# A minibinder against a Corallococcus llansteffanensis carrier domain

The target is a carrier domain-containing protein from Corallococcus llansteffanensis.

Target sequence: MMRPELRNTVIDEVMKRVRAGMAAPPDDGAELASLGIDSMDIITILTNLEKRAGLDFDRIVGLTPPKTLEDLLTMVEGACA

Starting design: SKEEEIKRLIEEISEIVEEIGLPGLAEWWEWLVEDVYALPEEKDKAIPVLRIVRAKVKRILRKRQ

Co-folded model of the target and the binder:
């Protein structure tokens, strides 16, 4: 179960990088590519979460890339204590 | 040039990713390389990201030795 403050931090980073005109957070099932988020954006998001939330890159390096927002949220939850 | 720096970074990181040998990491790396080449107008965006990735994979390799 993800802590609300961690979820909000992830959503904040994602919303900074979604395609223009999106006023509200997407559903968790939304594909990251459909939001205009490329792999460079994902690296930037994770790097910022390392600083903001103590994300441990060592915990994610062996995982497959996230396709959806839910995948990203699950990955971040598992990499933050 | 920026193109030469990107090529050099990709070649260096590719060797490290291959040496680490994690299939998941290789999948991430392939996806990142595809996006870097698909978006040539964003060379300024790519270089900082590649430098971050280089630092991360170098650290991972050291820990596994």
């Amino acid at each position: 179960m993800m802590r609300p403050e961690l979820r909000n931090t992830v959503i904040d980073e994602v919303m900074k990088r979604v395609r223009a005109g999106m006023a509200a957070p997407p559903d968790d099932g939304a594909e990251l590519a459909s939001l205009g988020i490329d792999s460079m954006d994902i690296i930037t998001i994770l790097t910022n979460l390392e600083k903001r939330a103590g994300l441990d890159f060592d915990r994610i390096v062996g995982l497959t890339p996230p396709k959806t927002l839910e995948d990203l949220l699950t990955m971040v939850e598992g990499a933050c204590a | 040039s920026k193109e030469e720096e990107i090529k050099r970074l990709i070649e260096e990181i590719s060797e490290i990713v291959e040496e680490i040998g994690l299939p998941g990491l290789a999948e991430w790396w392939e996806w990142l390389v595809e996006d870097v080449y698909a978006l040539p107008e964003e060379k300024d965006k790519a270089i900082p990201v590649l430098r971050i990735v280089r630092a991360k994979v170098k650290r991972i390799l050291r820990k596994r030795q």

All structures and changes in binding here are computed rather than measured.

## Around the target's Ser39 and Met40

Relative to the starting design, L32Y/A46V probably binds far worse. The binder's Leu32, in helix 2, rests against the target's Ser39 and Met40, and tyrosine extends that contact to Ile43. Valine at 46, in helix 3, only grazes Met40, as alanine does. Elsewhere, the binder's Trp28 loses its hydrogen bond to the target's Leu63 backbone and its contact with Met75, and the binder's Lys45 loses its salt bridge to the target's Asp38. The added bulk may unseat the binder, though neither swap can be blamed alone.

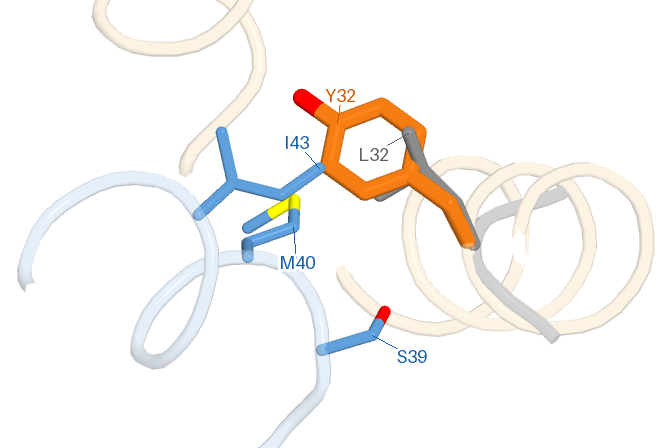
L32Y beside the target's Ser39, Met40 and Ile43, with the old side chain in gray, the new one in orange and target residues in blue. Only one of the repeated predictions is pictured each time, with dashes for its possible hydrogen bonds; the description keeps to bonds found in a majority of the models.

The predicted verdict on A46P is essentially unchanged binding. Proline lies against the target's Met40, which alanine only brushes. Its ring seems to be tolerated this early in helix 3, but the closer contact brings no clear benefit, and alanine stays.

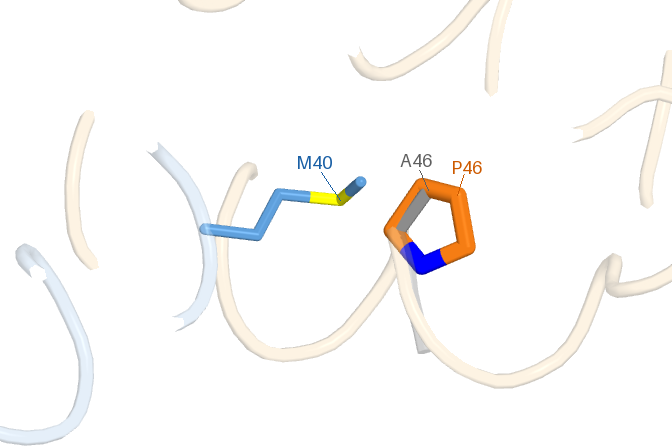
A46P next to the target's Met40.

With W31H in place, modelled binding is about the same as for the starting design. The binder's Trp31, in helix 2, lies on the target's Ser39 and Pro65. The smaller histidine hardly reaches either, while the binder's Asp35 settles against Ser39. The large ring appears dispensable, but the swap offers no advantage and is left out.

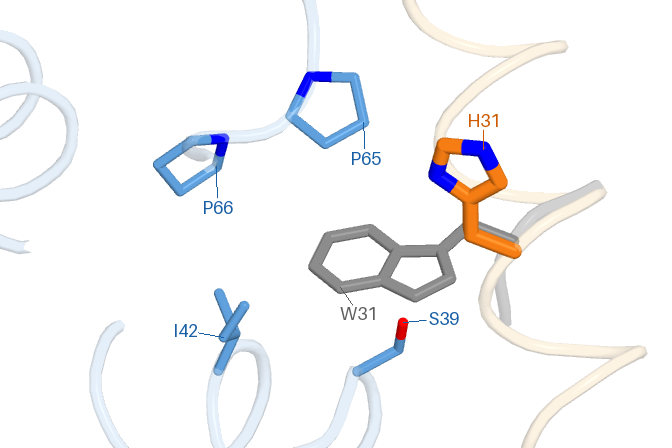
W31H with the target's Ser39, Ile42, Pro65 and Pro66.

The sequence containing L39Q is predicted to bind the target more tightly. In the loop between binder helices 2 and 3, Leu39 makes only glancing contact with the target's Asp38 and Met40, whereas glutamine hydrogen-bonds to Asp38. A polar amide plausibly suits this acidic neighbor better than a hydrocarbon side chain does. This variant becomes the best design so far, and Gln39 is carried forward.

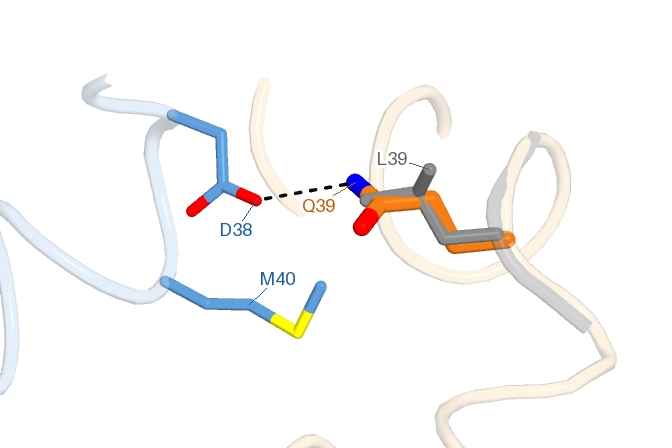
L39Q near the target's Asp38 and Met40.

Relative to the best design so far, V36K/K45Q probably binds much worse. The binder's Val36, in helix 2, sits against the target's Met40, which lysine scarcely meets. The binder's Lys45, in helix 3, also lies on Met40 and forms salt bridges with the target's Asp38 and Asp41. Neutral glutamine loses both bridges and only skims Met40, Asp41 and Thr44. The binder's Ala46 gains contact with Met40, but its Gln39 loses the bond to Asp38. Weaker charge pairing and poorer cover for the methionine could both contribute.

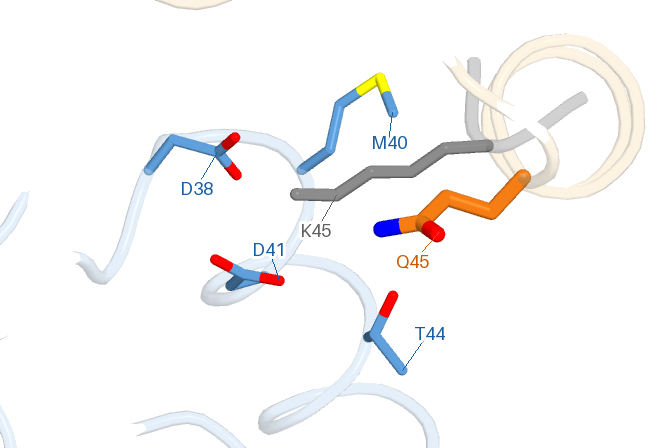
K45Q with the target's Asp38, Met40, Asp41 and Thr44.

## Helix 2 and its neighbors, from the target's Asp38 to Pro65

The computed verdict on W29F is no real change in binding. Neither aromatic residue at this helix 2 position makes lasting contact with the target, which may explain the indifference. Nearby, the binder's Leu32 trades the target's Ser39 for Ile43, while the binder's Trp28 lets go of Ile43. Trp29 is retained.

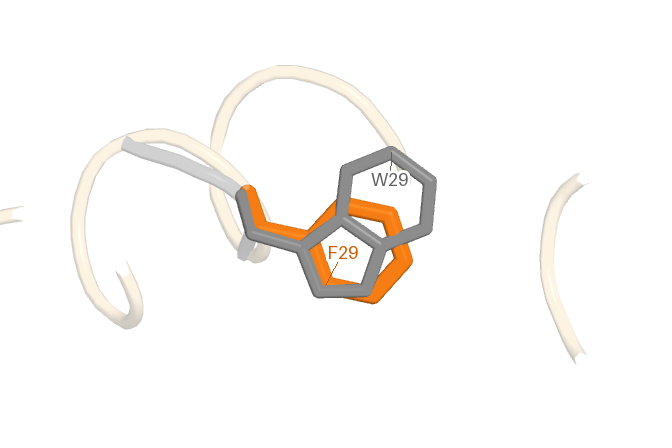
W29F, with no target residue close enough to be drawn.

With D35E/K45Q in place, predicted binding is far weaker than for the best design so far. The binder's Asp35, in helix 2, hydrogen-bonds to both the side chain and the backbone of the target's Ser39, despite sitting near the like-charged Asp38. The longer glutamate touches both residues and keeps the repulsion, but makes neither bond. Glutamine at 45 again gives up the salt bridges to the target's Asp38 and Asp41.

The binder also loses the contacts of Val36, Gln39 and Val53 with the target's Met40, Asp38 and Ile43, respectively, and a new salt bridge from its Arg59 to the target's Glu50 does not compensate. Both variants with K45Q fare badly, which suggests that the positive charge matters, although each has a second swap.

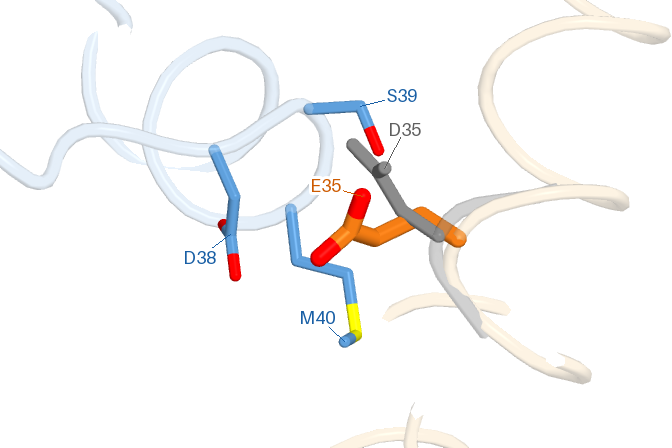
D35E beside the target's Asp38, Ser39 and Met40.

The sequence containing E27K is expected to bind with much the same tightness. Glutamate and lysine at this helix 2 position both lean on the target's Pro65. Since reversing the charge makes little difference, the contact probably relies on the hydrocarbon stretch that the two side chains share. Glu27 stays.

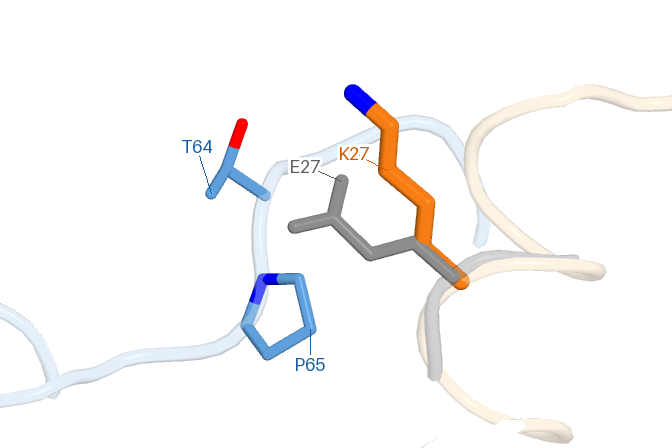
E27K near the target's Thr64 and Pro65.

Relative to the best design so far, R59K probably binds about the same. The binder's Arg59, in helix 3, forms a salt bridge with the target's Asp58, whereas lysine finds no stable partner. The binder's Trp31 also loses a contact with the target's Ile42. The bridge seems to add little, perhaps because the binder's Lys63 also pairs with Asp58. The swap is not kept.

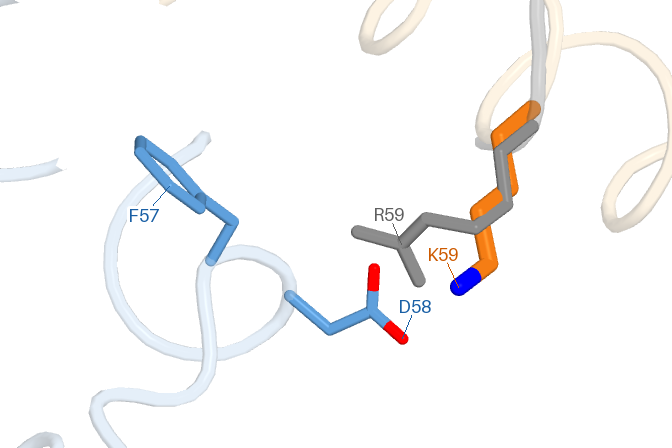
R59K with the target's Phe57 and Asp58.

The predicted verdict on E27V/W28I is greatly reduced binding. The binder's Trp28 nestles among target residues including Ile42, Ile43, Leu46, Pro65, Pro66 and Met75, and hydrogen-bonds to the Leu63 backbone. Isoleucine is much smaller, has no side-chain donor and retains only Pro65. Valine at 27 loses the glutamate's contact with Pro65, and a backbone hydrogen bond between the binder's Leu25 and the target's Val61 also disappears. Emptying the hydrophobic pocket is the likeliest cause, though the two swaps are not separated.

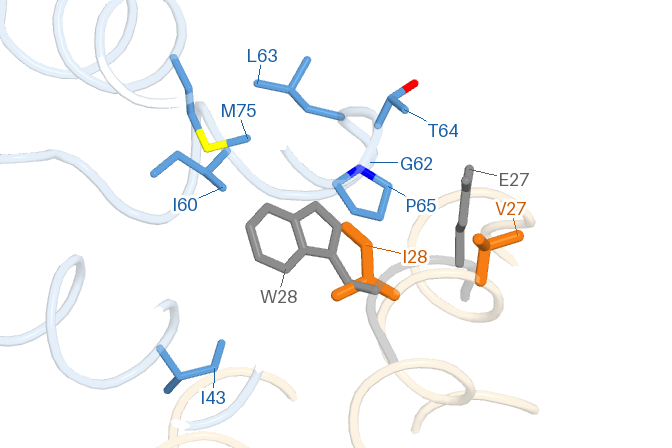
W28I and E27V with target residues including Ile43, Leu63, Pro65 and Met75.

With E27N/D35M in place, computed binding is weaker than for the best design so far. The short asparagine at 27 has no consistent contact with the target's Pro65. Methionine at 35 removes the repulsion with the target's Asp38 and rests against it, but forfeits both hydrogen bonds to Ser39. The target's Ile43 gains the binder's Leu32 as a partner and loses Val53. Both replacements for Asp35 lose the Ser39 bonds and appear in weaker variants, so those bonds may be worth the nearby like charge, although neither swap is tested alone.

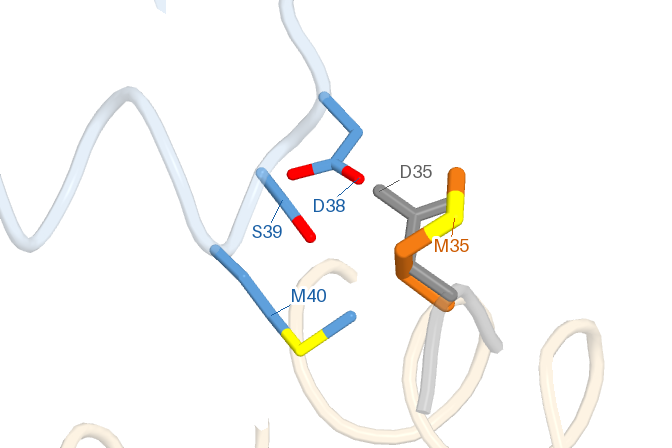
D35M beside the target's Asp38, Ser39 and Met40.

## Helix 3 and the target's Asp58

The sequence containing R64K is modelled as binding about as tightly as the best design so far. At the end of binder helix 3, neither arginine nor lysine holds any contact with the target. The binder's Trp31 slips off the target's Ile42 without apparent cost. A neutral result fits a charge-preserving swap outside the interface, and Arg64 remains.

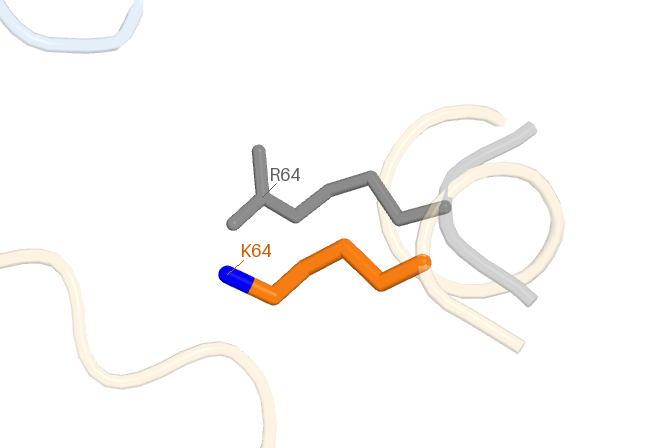
R64K, with no target residue near enough to show.

Relative to the best design so far, L32K/K63E probably binds far worse. The modelled complex has no reliable arrangement, so the new contacts cannot be read. One swap puts a charge where the binder's Leu32 covers the target's Ser39 and Met40. The other turns the binder's Lys63, a salt-bridge partner of the target's Asp58, into an acid. Burying a lysine or setting two acids together could each be costly, and their shares are unknown.

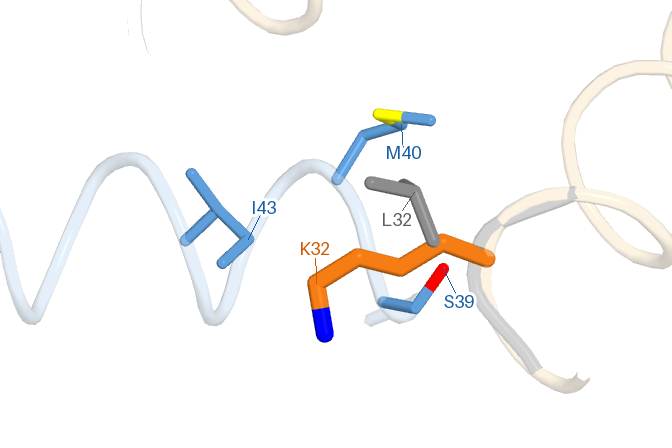
L32K with the target's Ser39, Met40 and Ile43.

## The target's loops at Gly62 and Asp38

The predicted verdict on G24N/A26K is improved binding. Gly24, at the start of binder helix 2, only brushes the target's Val61, Gly62 and Leu63. Asparagine lies against Gly62 and Leu63 and hydrogen-bonds to the Gly62 backbone. Position 26 makes no sustained target contact as either alanine or lysine. The contacts point to a small polar side chain engaging exposed loop backbone, but an indirect contribution from Lys26 cannot be excluded. Both swaps join Gln39 in the new best design so far.

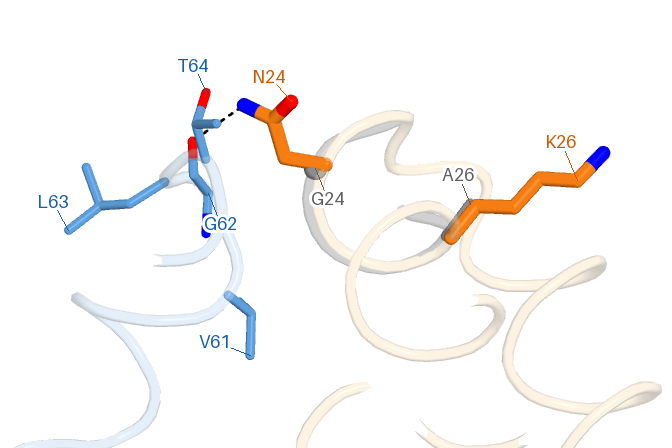
G24N and A26K with the target's Val61, Gly62, Leu63 and Thr64.

With Q39N/K43P in place, expected binding is about the same as for the best design so far. The shorter asparagine loses the hydrogen bond from the binder's Gln39 to the target's Asp38 and only grazes Asp38 and Met40. Binder position 43, in helix 3, stays clear of the target as lysine or proline. Unless proline offsets a loss, the earlier gain from L39Q may owe more to replacing leucine with a polar residue than to that particular bond. Neither swap is adopted.

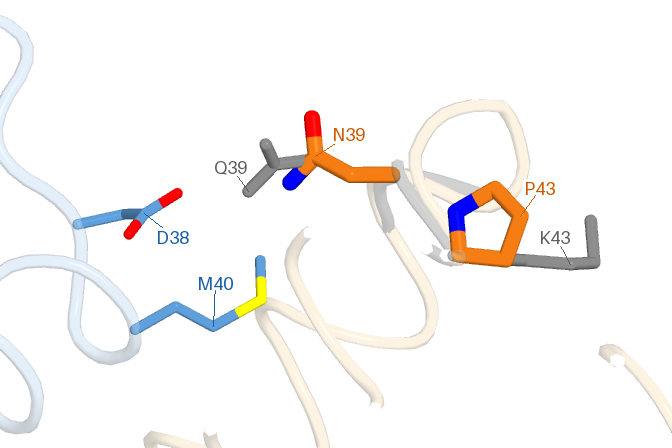
Q39N and K43P with the target's Asp38 and Met40.

The sequence containing V36Q is predicted to bind more loosely. Glutamine makes only slight contact with the target's Met40, where valine fits against it. The binder's Gln39 loses its bond to the target's Asp38, and the binder's Glu42 moves near that same acid. The binder's Leu25 also stops packing against the target's Val61, although Leu32 gains the target's Ile43. This single swap agrees with the variant containing V36K and suggests that Met40 prefers a compact nonpolar partner here. Val36 stays.

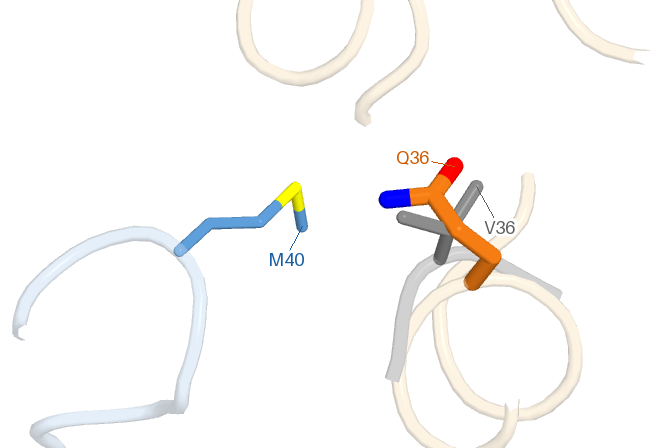
V36Q next to the target's Met40.

Relative to the best design so far, N24T/W31R probably binds much the same. Threonine keeps the asparagine's contacts with the target's Gly62 and Leu63 but hydrogen-bonds to the backbone of Val61 instead of Gly62, while the binder's Leu25 loses its backbone bond and packing with Val61. Arginine at 31 keeps the target's Pro65, loses Ser39 and approaches the like-charged Lys67. As with W31H, the binder's Asp35 closes in on Ser39. Both positions appear to allow some variety, and neither swap is kept.

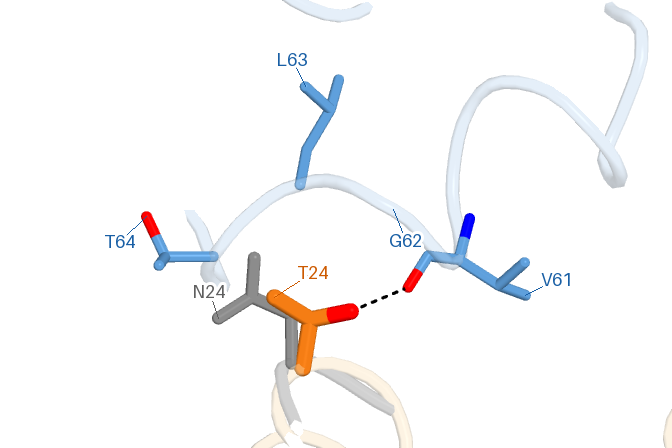
N24T with the target's Val61, Gly62, Leu63 and Thr64.

## What this target wants from a binder

The best design overall carries G24N/A26K/L39Q. It is predicted to bind far better than the starting design, with a confidently modelled interface.

Final design: SKEEEIKRLIEEISEIVEEIGLPNLKEWWEWLVEDVYAQPEEKDKAIPVLRIVRAKVKRILRKRQ

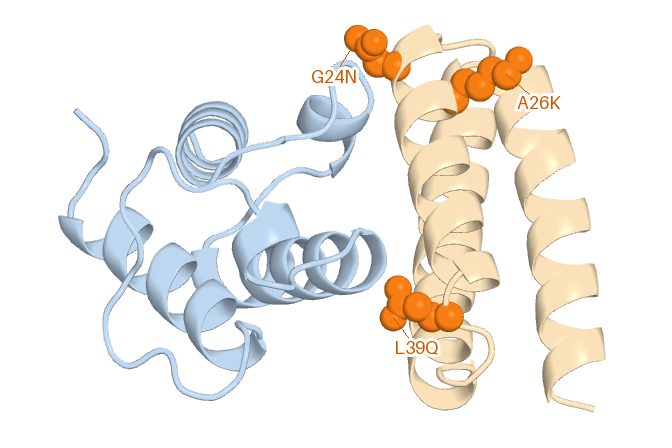
The whole final complex, with the target in pale blue, the binder in pale orange and the side chains that differ from the start as orange spheres.

The predictions favor a hydrophobic center, with the binder's Trp28 in the target pocket lined by Ile42, Ile43, Leu46, Ile60, Pro65, Pro66 and Met75, and the binder's Leu32 and Val36 against the target's Met40. The binder's Val49, Ile52, Val53, Lys56 and Ile60 extend the interface along helix 3, but are never varied.

Around that center, the predictions favor lysine at binder position 45 for the target's Asp38 and Asp41, aspartate at 35 for the target's Ser39, a polar amide at 39, and a small hydrogen-bonding residue at 24 for the target's Val61 to Leu63 backbone. Lys63 is worth keeping opposite the target's Asp58. Binder positions 27, 29, 31, 46, 59 and 64 each tolerate at least one single swap.

The predictions argue against a long polar residue at binder position 36. With less certainty, because these swaps come in pairs, they also argue against shrinking Trp28, putting bulk or charge at 32, lengthening Asp35, neutralizing Lys45 and placing an acid at 63.